# Fitting a nanobody to a leucine rich repeat protein

The target, a leucine rich repeat protein from Slackia heliotrinireducens, presents a largely helical site with two kinds of chemistry. One part is acidic, with carboxylates that need water or polar partners. The other offers tyrosine rings and a leucine, which can be buried against nonpolar groups. A binder has to suit both at once.

Target sequence: MAPDRKPDIASADPQERELAARDDSLSADALRKASFDADADVRCTVANNPNTPIDALERLARDEDPDVREDAALRSELSARTLTELAADNHYSVRCAVAQNPNTPPEALRLLCDDEDPYVRLYVASHENTPIDVLKRLALSFDAHVRRTAEATLDTVLRAE

Starting binder, a 125-residue nanobody (VHH): QVQLQESGGGLVQPGGSLRLSCAASGFTGPIYAMGWFRQAPGKEREFVAASFKLLGITNYADSVKGRFTISTDNAKNTVYLQMNSLNSGDTAVYYCAASNNPIISFYRKNRYEYWGQGTQVTVSS

Predicted starting complex, target first:
């Protein structure tokens, strides 16, 4: 029987490369190289790796694959400028990730509060950086989940005052 | 141990119906989402339907909208999939999936940490 061996980041098998990309001991240079991998699942794994350098994360936020952009958009290391750009992304899951990122600036949340997707609006309604006037608007939403979430967030923010 | 156990699969005629269930056990924290994926021979596992408990929202793959209904019994940590108007394109192994992560793209399999062993659904000619 074969002994356990470490997955190889240079393997011809994309599933093996994906598994290897999870290794939190990979160097920044290895992660930069893997951020250009042909396989989107590998690039997603790189976007989730805690050691991935900021320049690679910023590039992955502009990836052709929306799943890759979504994973990058969840990273707290992403710049406010990039998060604001991603707030206009054409894929709802990327906009949802922006609405969930703890560092998303208030101006990006203003762009997202009228989003066509109810999940996006719901996450804006729960975000700590969402401006109070936006929360008040969301508390008038037709969607009961958005309304109740915005009311709860308002209560929290106003008590902290 | 966390376990997801599917049941209700089987053989059905075109146009027929099946109801799948999936019971979750062994979780010590909250379950934020439960859903269904399916995998036909030679194909990748694909999204079918999900229920996001925190938000009270359901989502469906376009290919099953109007024919399939996901529902939950939160007291039992159980999710159901009512499948109506079945056709040959629905033949697959159906997998239950669950996530204890509040951040979710419902259609992405890598967002679900826990998986059942699958139940076969076969739509005969």
């Amino acid at each position: 029987m074969a002994p356990d061996r470490k997955p190889d980041i240079a393997s011809a098998d994309p599933q093996e490369r994906e598994l290897a990309a999870r290794d939190d001991s990979l160097s920044a240079d290895a992660l930069r190289k893997a951020s250009f991998d042909a396989d989107a699942d590998v690039r997603c794994t790189v976007a989730n790796n805690p050691n991935t350098p900021i320049d690679a994360l910023e590039r992955l936020a502009r990836d052709e694959d929306p799943d890759v952009r979504e994973d990058a958009a969840l990273r707290s290391e992403l710049s406010a400028r990039t998060l604001t750009e991603l707030a206009a992304d054409n894929h709802y899951s990327v906009r949802c990730a922006v609405a969930q990122n703890p560092n998303t600036p208030p101006e990006a949340l203003r762009l997202l509060c009228d989003d066509e997707d109810p999940y996006v609006r719901l996450y804006v309604a729960s975000h700590e950086n969402t401006p109070i006037d936006v929360l008040k608007r969301l508390a008038l939403s037709f969607d009961a989940h958005v309304r109740r979430t915005a009311e709860a967030t308002l209560d929290t923010v106003l008590r902290a005052e | 141990q966390v376990q997801l156990q599917e049941s209700g699969g089987g053989l059905v005629q075109p146009g027929g119906s099946l109801r799948l269930s999936c019971a979750a056990s062994g979780f010590t924290g909250p379950i934020y989402a439960m859903g269904w994926f399916r995998q036909a021979p030679g194909k990748e596992r694909e999204f079918v339907a999900a229920s996001f408990k925190l938000l009270g929202i359901t989502n469906y793959a376009d290919s099953v909208k109007g024919r399939f209904t996901i529902s939950t019994d939160n007291a039992k940590n159980t999710v159901y999939l009512q499948m109506n108007s079945l056709n040959s394109g629905d033949t697959a192994v159906y997998y239950c999936a669950a996530s204890n992560n509040p951040i979710i793209s419902f259609y992405r399999k890598n967002r679900y940490e826990y998986w059942g062993q699958g139940t076969q659904v076969t739509v005969s000619s």

All structures and outcomes here come from computational prediction of the interface, and none is measured. Residues are numbered sequentially along each chain, without an antibody numbering scheme.

In the starting model, Phe52, Leu55 and Ile57 of the binder's CDR2 loop rest against the target's Tyr119, Leu122 and Tyr123. Ser105, Tyr107, Arg108 and Arg111 of CDR3 face the target's acidic Asp67, Glu70 and Asp71. Each mutant is made from, and compared with, the best design so far, called the parent. Mutations always refer to the binder.

## p.Arg111Val

Following p.Arg111Val, the binder is predicted to bind the target more weakly. In the parent, Arg111 forms salt bridges with the target's Glu70 and Asp71. The mutant cannot be placed reliably, so its contacts are unknown. Valine is short and nonpolar, and probably offers this polar surface nothing in exchange for the lost bridges. The parent stays.

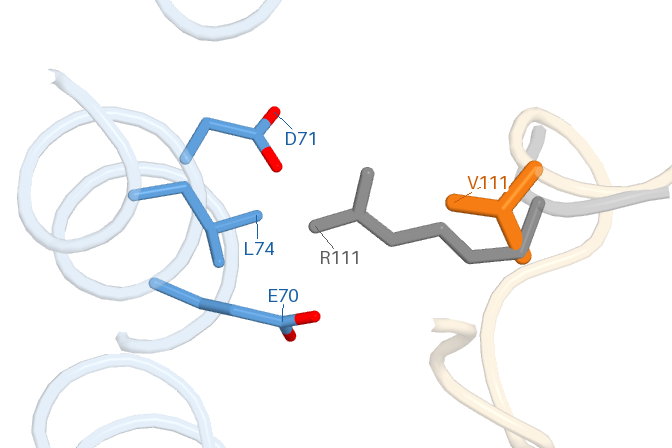
p.Arg111Val overlaid on the parent's pose, with the old side chain gray, the new one orange and the target's Glu70, Asp71 and Leu74 blue. Here and below, any dashes link polar atoms that lie close in one sampled model; the text follows the consensus of the predictions, so the two can differ.

## p.Arg108Lys in the starting design

Once p.Arg108Lys is introduced, the nanobody is modelled as a weaker binder. Arg108 forms salt bridges with the target's Asp67, Glu70 and Asp71 and hydrogen bonds to the Asp67 backbone. Lysine keeps the charge but yields no dependable pose. In this parent, arginine's broad guanidinium group may be needed to span the carboxylates, so it is retained.

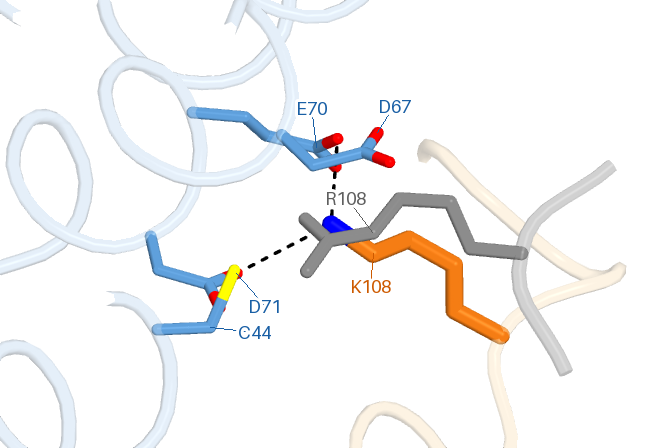
p.Arg108Lys beside the target's Asp67, Glu70 and Asp71.

## p.Leu55Thr

The p.Leu55Thr mutant's predicted affinity seems about the same as the parent's. Leu55 lies against the target's Tyr119 and Leu122, whereas the shorter threonine reaches only Tyr119. The binder's Tyr107 also leaves the target's Tyr92. Possibly in compensation, the binder's Pro102 meets the target's Tyr123, and its framework Glu44 hydrogen bonds to the target's Gln15. The mutation is not carried forward.

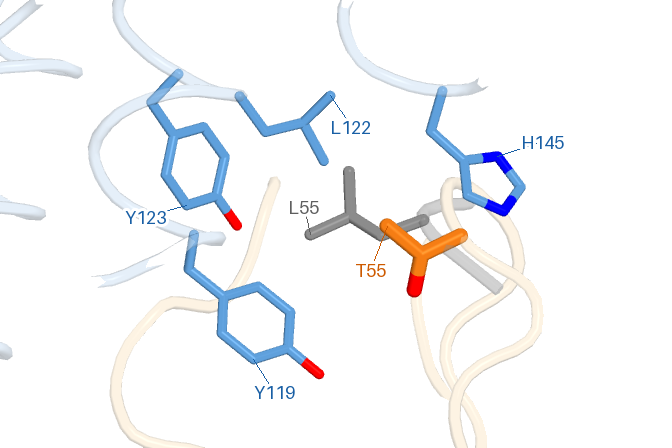
p.Leu55Thr near the target's Tyr119, Leu122 and Tyr123.

## p.Phe52Gln + p.Ile103Val + p.Arg111Gln

According to the structural model, p.Phe52Gln + p.Ile103Val + p.Arg111Gln greatly increases binding to the target. Phe52 rests on the target's Tyr123, which Gln52 only grazes in this model. Ile103 hardly reaches the target's Gln100 and Tyr123, while the smaller Val103 settles against Gln100. Gln111 exchanges arginine's salt bridges with the target's Glu70 and Asp71 for a hydrogen bond to Asn48. The binder's Tyr107 loses its contact with the target's Tyr92.

No single mutation can take the credit, but position 111 evidently need not be charged in this combination. Unlike valine, glutamine can still hydrogen bond, which may be what the position needs. This mutant becomes the parent.

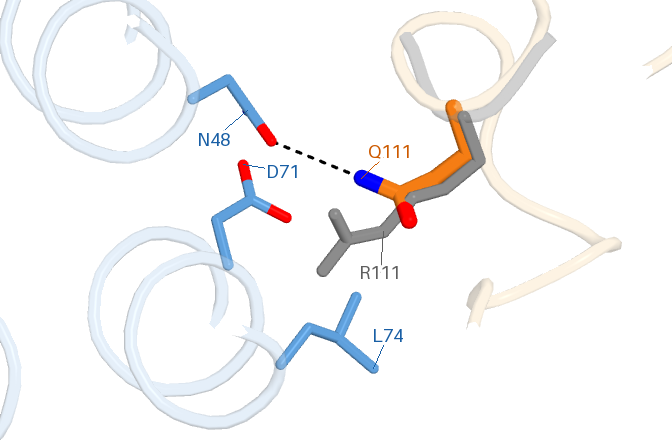
p.Arg111Gln near the target's Asn48, Asp71 and Leu74, with the old binder overlaid on the new pose.

## p.Leu55Ala + p.Ile57Leu + p.Arg108Tyr

Against the parent, p.Leu55Ala + p.Ile57Leu + p.Arg108Tyr is predicted to bind far more weakly. In this parent, Leu55 fits against the target's Leu122, Tyr123 and Ser126, with a backbone hydrogen bond to His145. Ile57 covers the target's Tyr119, Leu122 and Tyr123, and Arg108 pairs with the acidic patch.

The mutant has no trustworthy pose. Alanine removes nonpolar surface, leucine changes the branching and tyrosine removes a charge, so both loops are altered and the blame cannot be divided. The set is dropped.

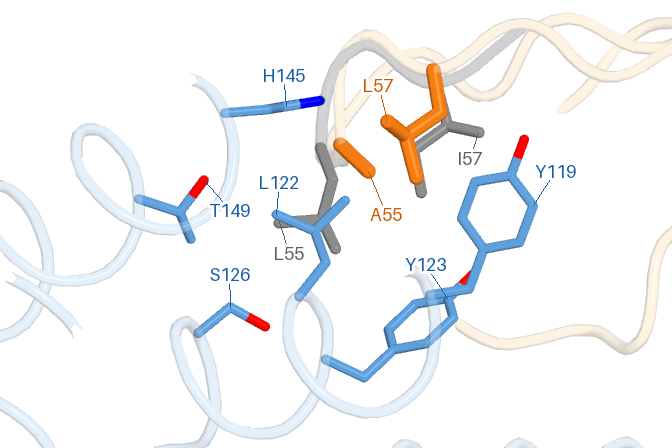
p.Leu55Ala and p.Ile57Leu overlaid on the parent's pose near the target's Tyr119, Leu122, Tyr123 and His145.

## p.Ser105Met

Following p.Ser105Met, predicted binding is far weaker. The small hydroxyl of Ser105 hydrogen bonds to the target's Glu70. Methionine cannot donate that bond and needs much more room. Either difference could explain why no convincing complex emerges. Serine stays.

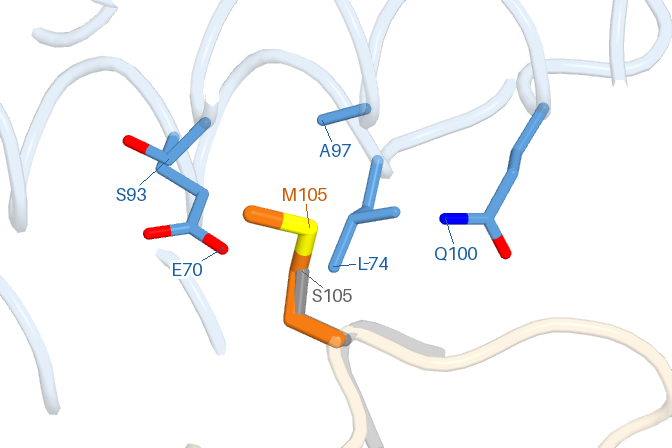
p.Ser105Met overlaid on the parent's pose among the target's Glu70, Leu74, Ser93, Ala97 and Gln100.

## p.Tyr107His

Once p.Tyr107His is introduced, the nanobody is expected to be a tighter binder. Both the parent's tyrosine and the new histidine hydrogen bond to the target's Glu70, so the contacts alone do not explain the gain. The smaller imidazole ring may simply fit better beside the carboxylate. This mutant becomes the parent.

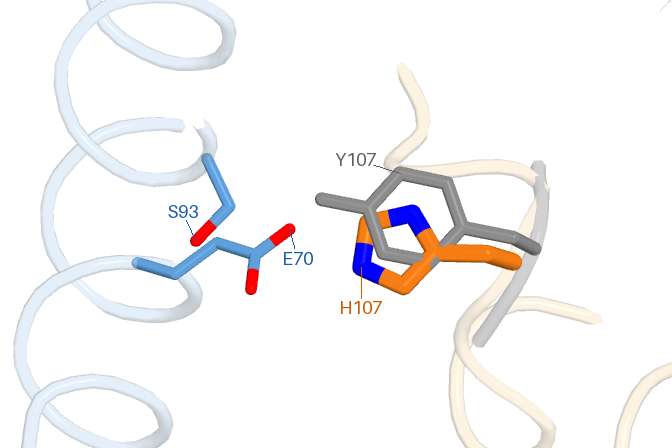
p.Tyr107His beside the target's Glu70 and Ser93.

## p.Arg108Lys in the His107 parent

This time, the p.Arg108Lys mutant's computed affinity appears about equal to the parent's. Arg108 now lies along the target's Asp67 and Glu70 and forms salt bridges with Asp67 and Asp71. Lysine keeps the Asp71 bridge, hydrogen bonds to the Asp67 backbone and rests against Glu70 and Asp71.

The same mutation is unfavorable in the starting design, where arginine also bridges to Glu70. Perhaps less now depends on its particular shape. A conservative substitution has to be judged in its context, and with no gain here, arginine stays.

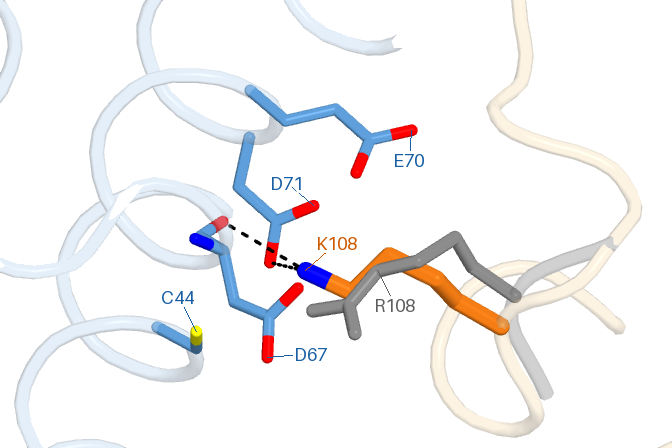
p.Arg108Lys in the His107 parent, with the target's Asp67, Glu70 and Asp71.

## p.Arg108Asn

According to the structural model, p.Arg108Asn greatly decreases binding. Asparagine touches and hydrogen bonds to the target's Asp71, but cannot replace arginine's salt bridges. The pose shifts, and the binder loses hydrogen bonds from its Thr58 backbone to the target's Tyr119, from its Ile104 backbone to Gln100, and from its Asn110 to Asp71.

The shift also brings the binder's Glu44 near the target's Glu18, Asp39 and Asp41, all of like charge. A long, positive side chain at 108 thus appears to anchor the whole arrangement. The parent stays.

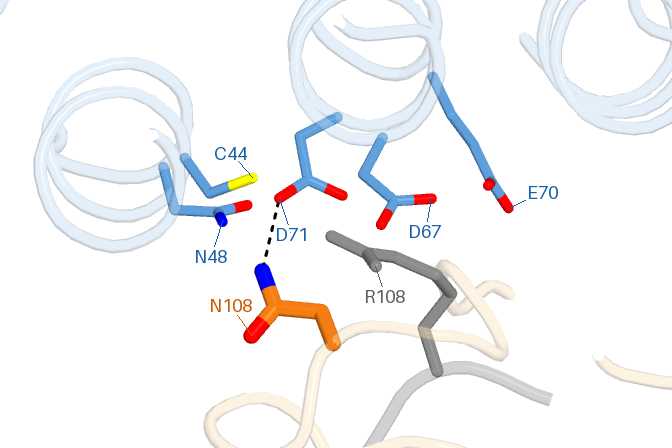
p.Arg108Asn near the target's Asp67, Glu70 and Asp71.

## p.Gly56Asn + p.Pro102Asp + p.Arg108Glu

Compared with the parent, p.Gly56Asn + p.Pro102Asp + p.Arg108Glu is far weaker in predicted binding. Gly56 only brushes the target's His145, and Pro102 its Gln100, while Arg108 bridges to Asp67 and Asp71. The mutant's position on the target is unresolved. Repulsion between the binder's Glu108 and the acidic patch is a plausible cause, but replacing glycine and proline could also reshape the loops. None of these is kept.

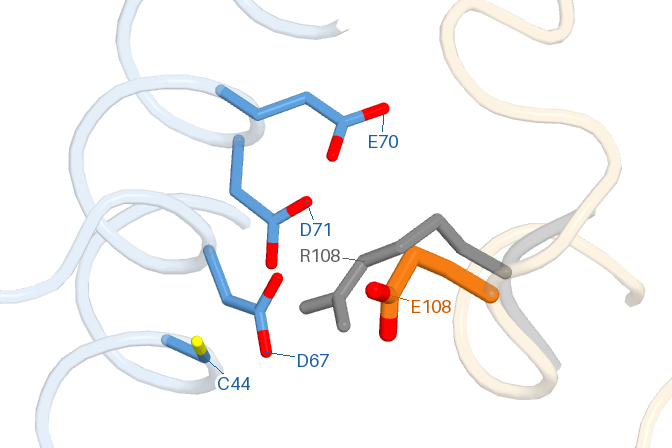
p.Arg108Glu overlaid on the parent's pose beside the target's Asp67, Glu70 and Asp71.

## p.Leu55Gly

Following p.Leu55Gly, the binder is predicted to bind more weakly. Leu55 sits against the target's Tyr123 and Ser126, and its backbone hydrogen bonds to His145. Glycine makes no lasting contact, and the binder's Ile57 and Thr58 both lose hold of the target's Tyr119.

The binder's Gln52 gains a hydrogen bond to the target's Gln100, and its Asn59 and Phe106 engage Tyr123, but these apparently do not compensate. Since threonine is tolerated in the starting design, CDR2 may need some side chain here to stay seated. Leucine is retained.

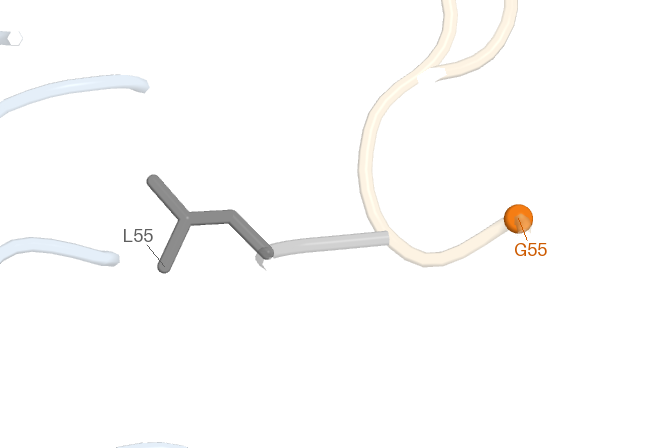
p.Leu55Gly with the old binder overlaid on the new pose and no target residue close enough to be drawn.

## p.Ile57Leu

Once p.Ile57Leu is introduced alone, the nanobody is modelled as a tighter binder. Isoleucine contacts the target's Tyr119, Leu122 and Tyr123, whereas leucine contacts just the tyrosines. The binder's Glu44 also approaches the like-charged Asp41 of the target.

These changes do not account for the gain, though branching farther from the backbone may suit the rings better. The result suggests that the other mutations drive the loss in the earlier set containing p.Ile57Leu. This mutant becomes the parent.

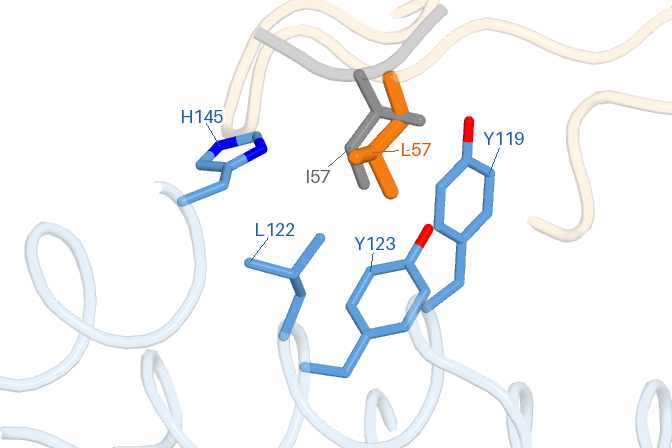
p.Ile57Leu beside the target's Tyr119, Leu122 and Tyr123.

## p.Gln52His + p.Leu55Phe + p.Arg108Ile

The predicted affinity of p.Gln52His + p.Leu55Phe + p.Arg108Ile appears far lower than the parent's. In this parent, Gln52 hydrogen bonds to the target's Tyr123, Leu55 nestles against Leu122, Tyr123 and Ser126, and Arg108 bridges to Asp67 and Asp71. The mutant gives no reliable complex. Losing the charge at 108 might suffice, judging by asparagine, but the new rings could also crowd CDR2. The parent stays.

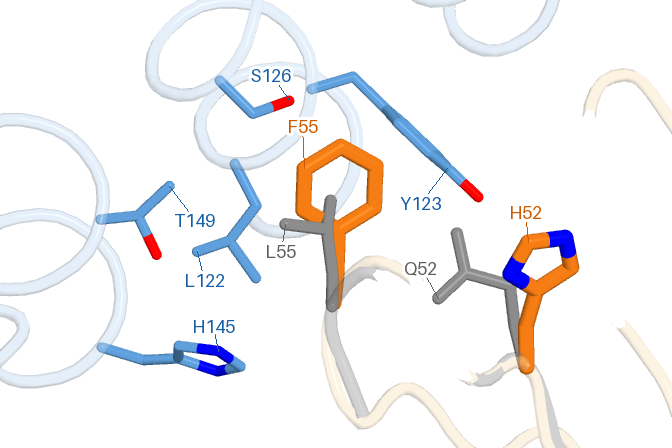
p.Leu55Phe and p.Gln52His overlaid on the parent's pose near the target's Leu122, Tyr123, Ser126 and His145.

## p.Leu57Arg

According to the structural model, p.Leu57Arg sharply reduces binding. Leu57 lies against the target's Tyr119 and Tyr123, and with arginine the binder cannot be placed with confidence. Arginine can stack on aromatic rings, but here its length and the cost of burying its charge probably outweigh that. Leucine stays.

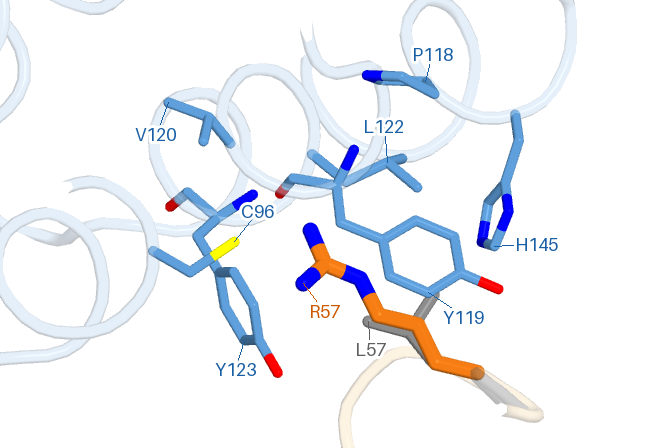
p.Leu57Arg overlaid on the parent's pose near the target's Tyr119, Leu122 and Tyr123.

## p.Gln52Arg

Relative to the parent, p.Gln52Arg is predicted to bind far more weakly. Gln52 hydrogen bonds to the target's Tyr123, while the mutant has no well-defined pose. The target's overall acidity is unlikely to help, because this spot is lined by neutral residues, where a long cation may find neither room nor a partner. Glutamine stays.

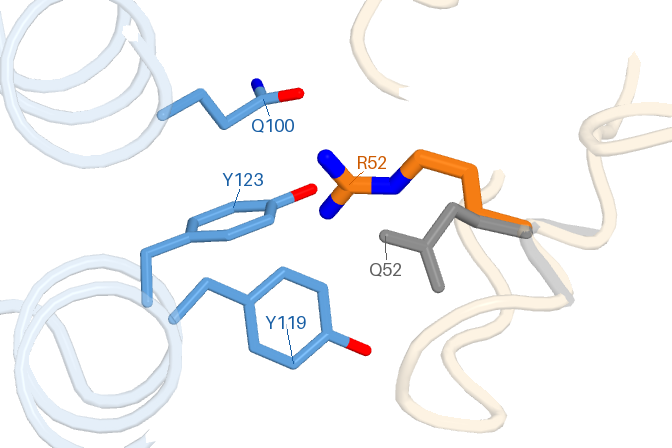
p.Gln52Arg overlaid on the parent's pose near the target's Gln100, Tyr119 and Tyr123.

## The resulting design

The best design carries p.Phe52Gln + p.Ile57Leu + p.Ile103Val + p.Tyr107His + p.Arg111Gln. Its interface is modelled with confidence, and it is predicted to bind far more strongly than the starting nanobody.

Final sequence: QVQLQESGGGLVQPGGSLRLSCAASGFTGPIYAMGWFRQAPGKEREFVAASQKLLGLTNYADSVKGRFTISTDNAKNTVYLQMNSLNSGDTAVYYCAASNNPVISFHRKNQYEYWGQGTQVTVSS

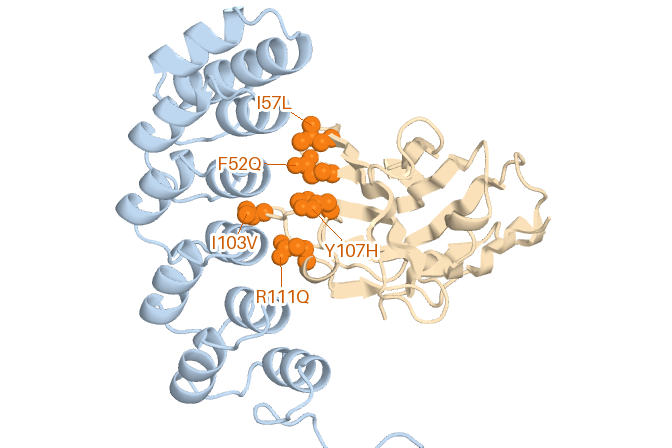
The final complex, with the target pale blue, the binder pale orange and the side chains that differ from the start as orange spheres.

## What this target wants from a binder

At the acidic patch, the predictions favor a long cation at binder position 108, facing the target's Asp67 and Asp71. Arginine is the safer choice, as lysine matches it in only one background. Compact hydrogen-bond donors suit the target's Glu70, with serine at 105 and histidine at 107. The binder's Asn110 and Gln111 add neutral hydrogen bonds to the target's Asp71 and Asn48.

Around the target's Tyr119, Leu122 and Tyr123, the predictions favor leucines at binder positions 55 and 57. Gln52 by the target's Tyr123 and Val103 against its Leu74 and Gln100 are supported only as part of a set with Gln111. Backbone hydrogen bonds from binder residues 55, 58 and 104 to the target's His145, Tyr119 and Gln100 suggest that loop shape is worth preserving too.

The predictions disfavor losing the charge at 108, methionine at 105, valine at 111, glycine at 55, and arginine at 52 or 57. Positive charge appears to pay where it meets the target's carboxylates, while the aromatic patch is better served by neutral side chains of moderate size.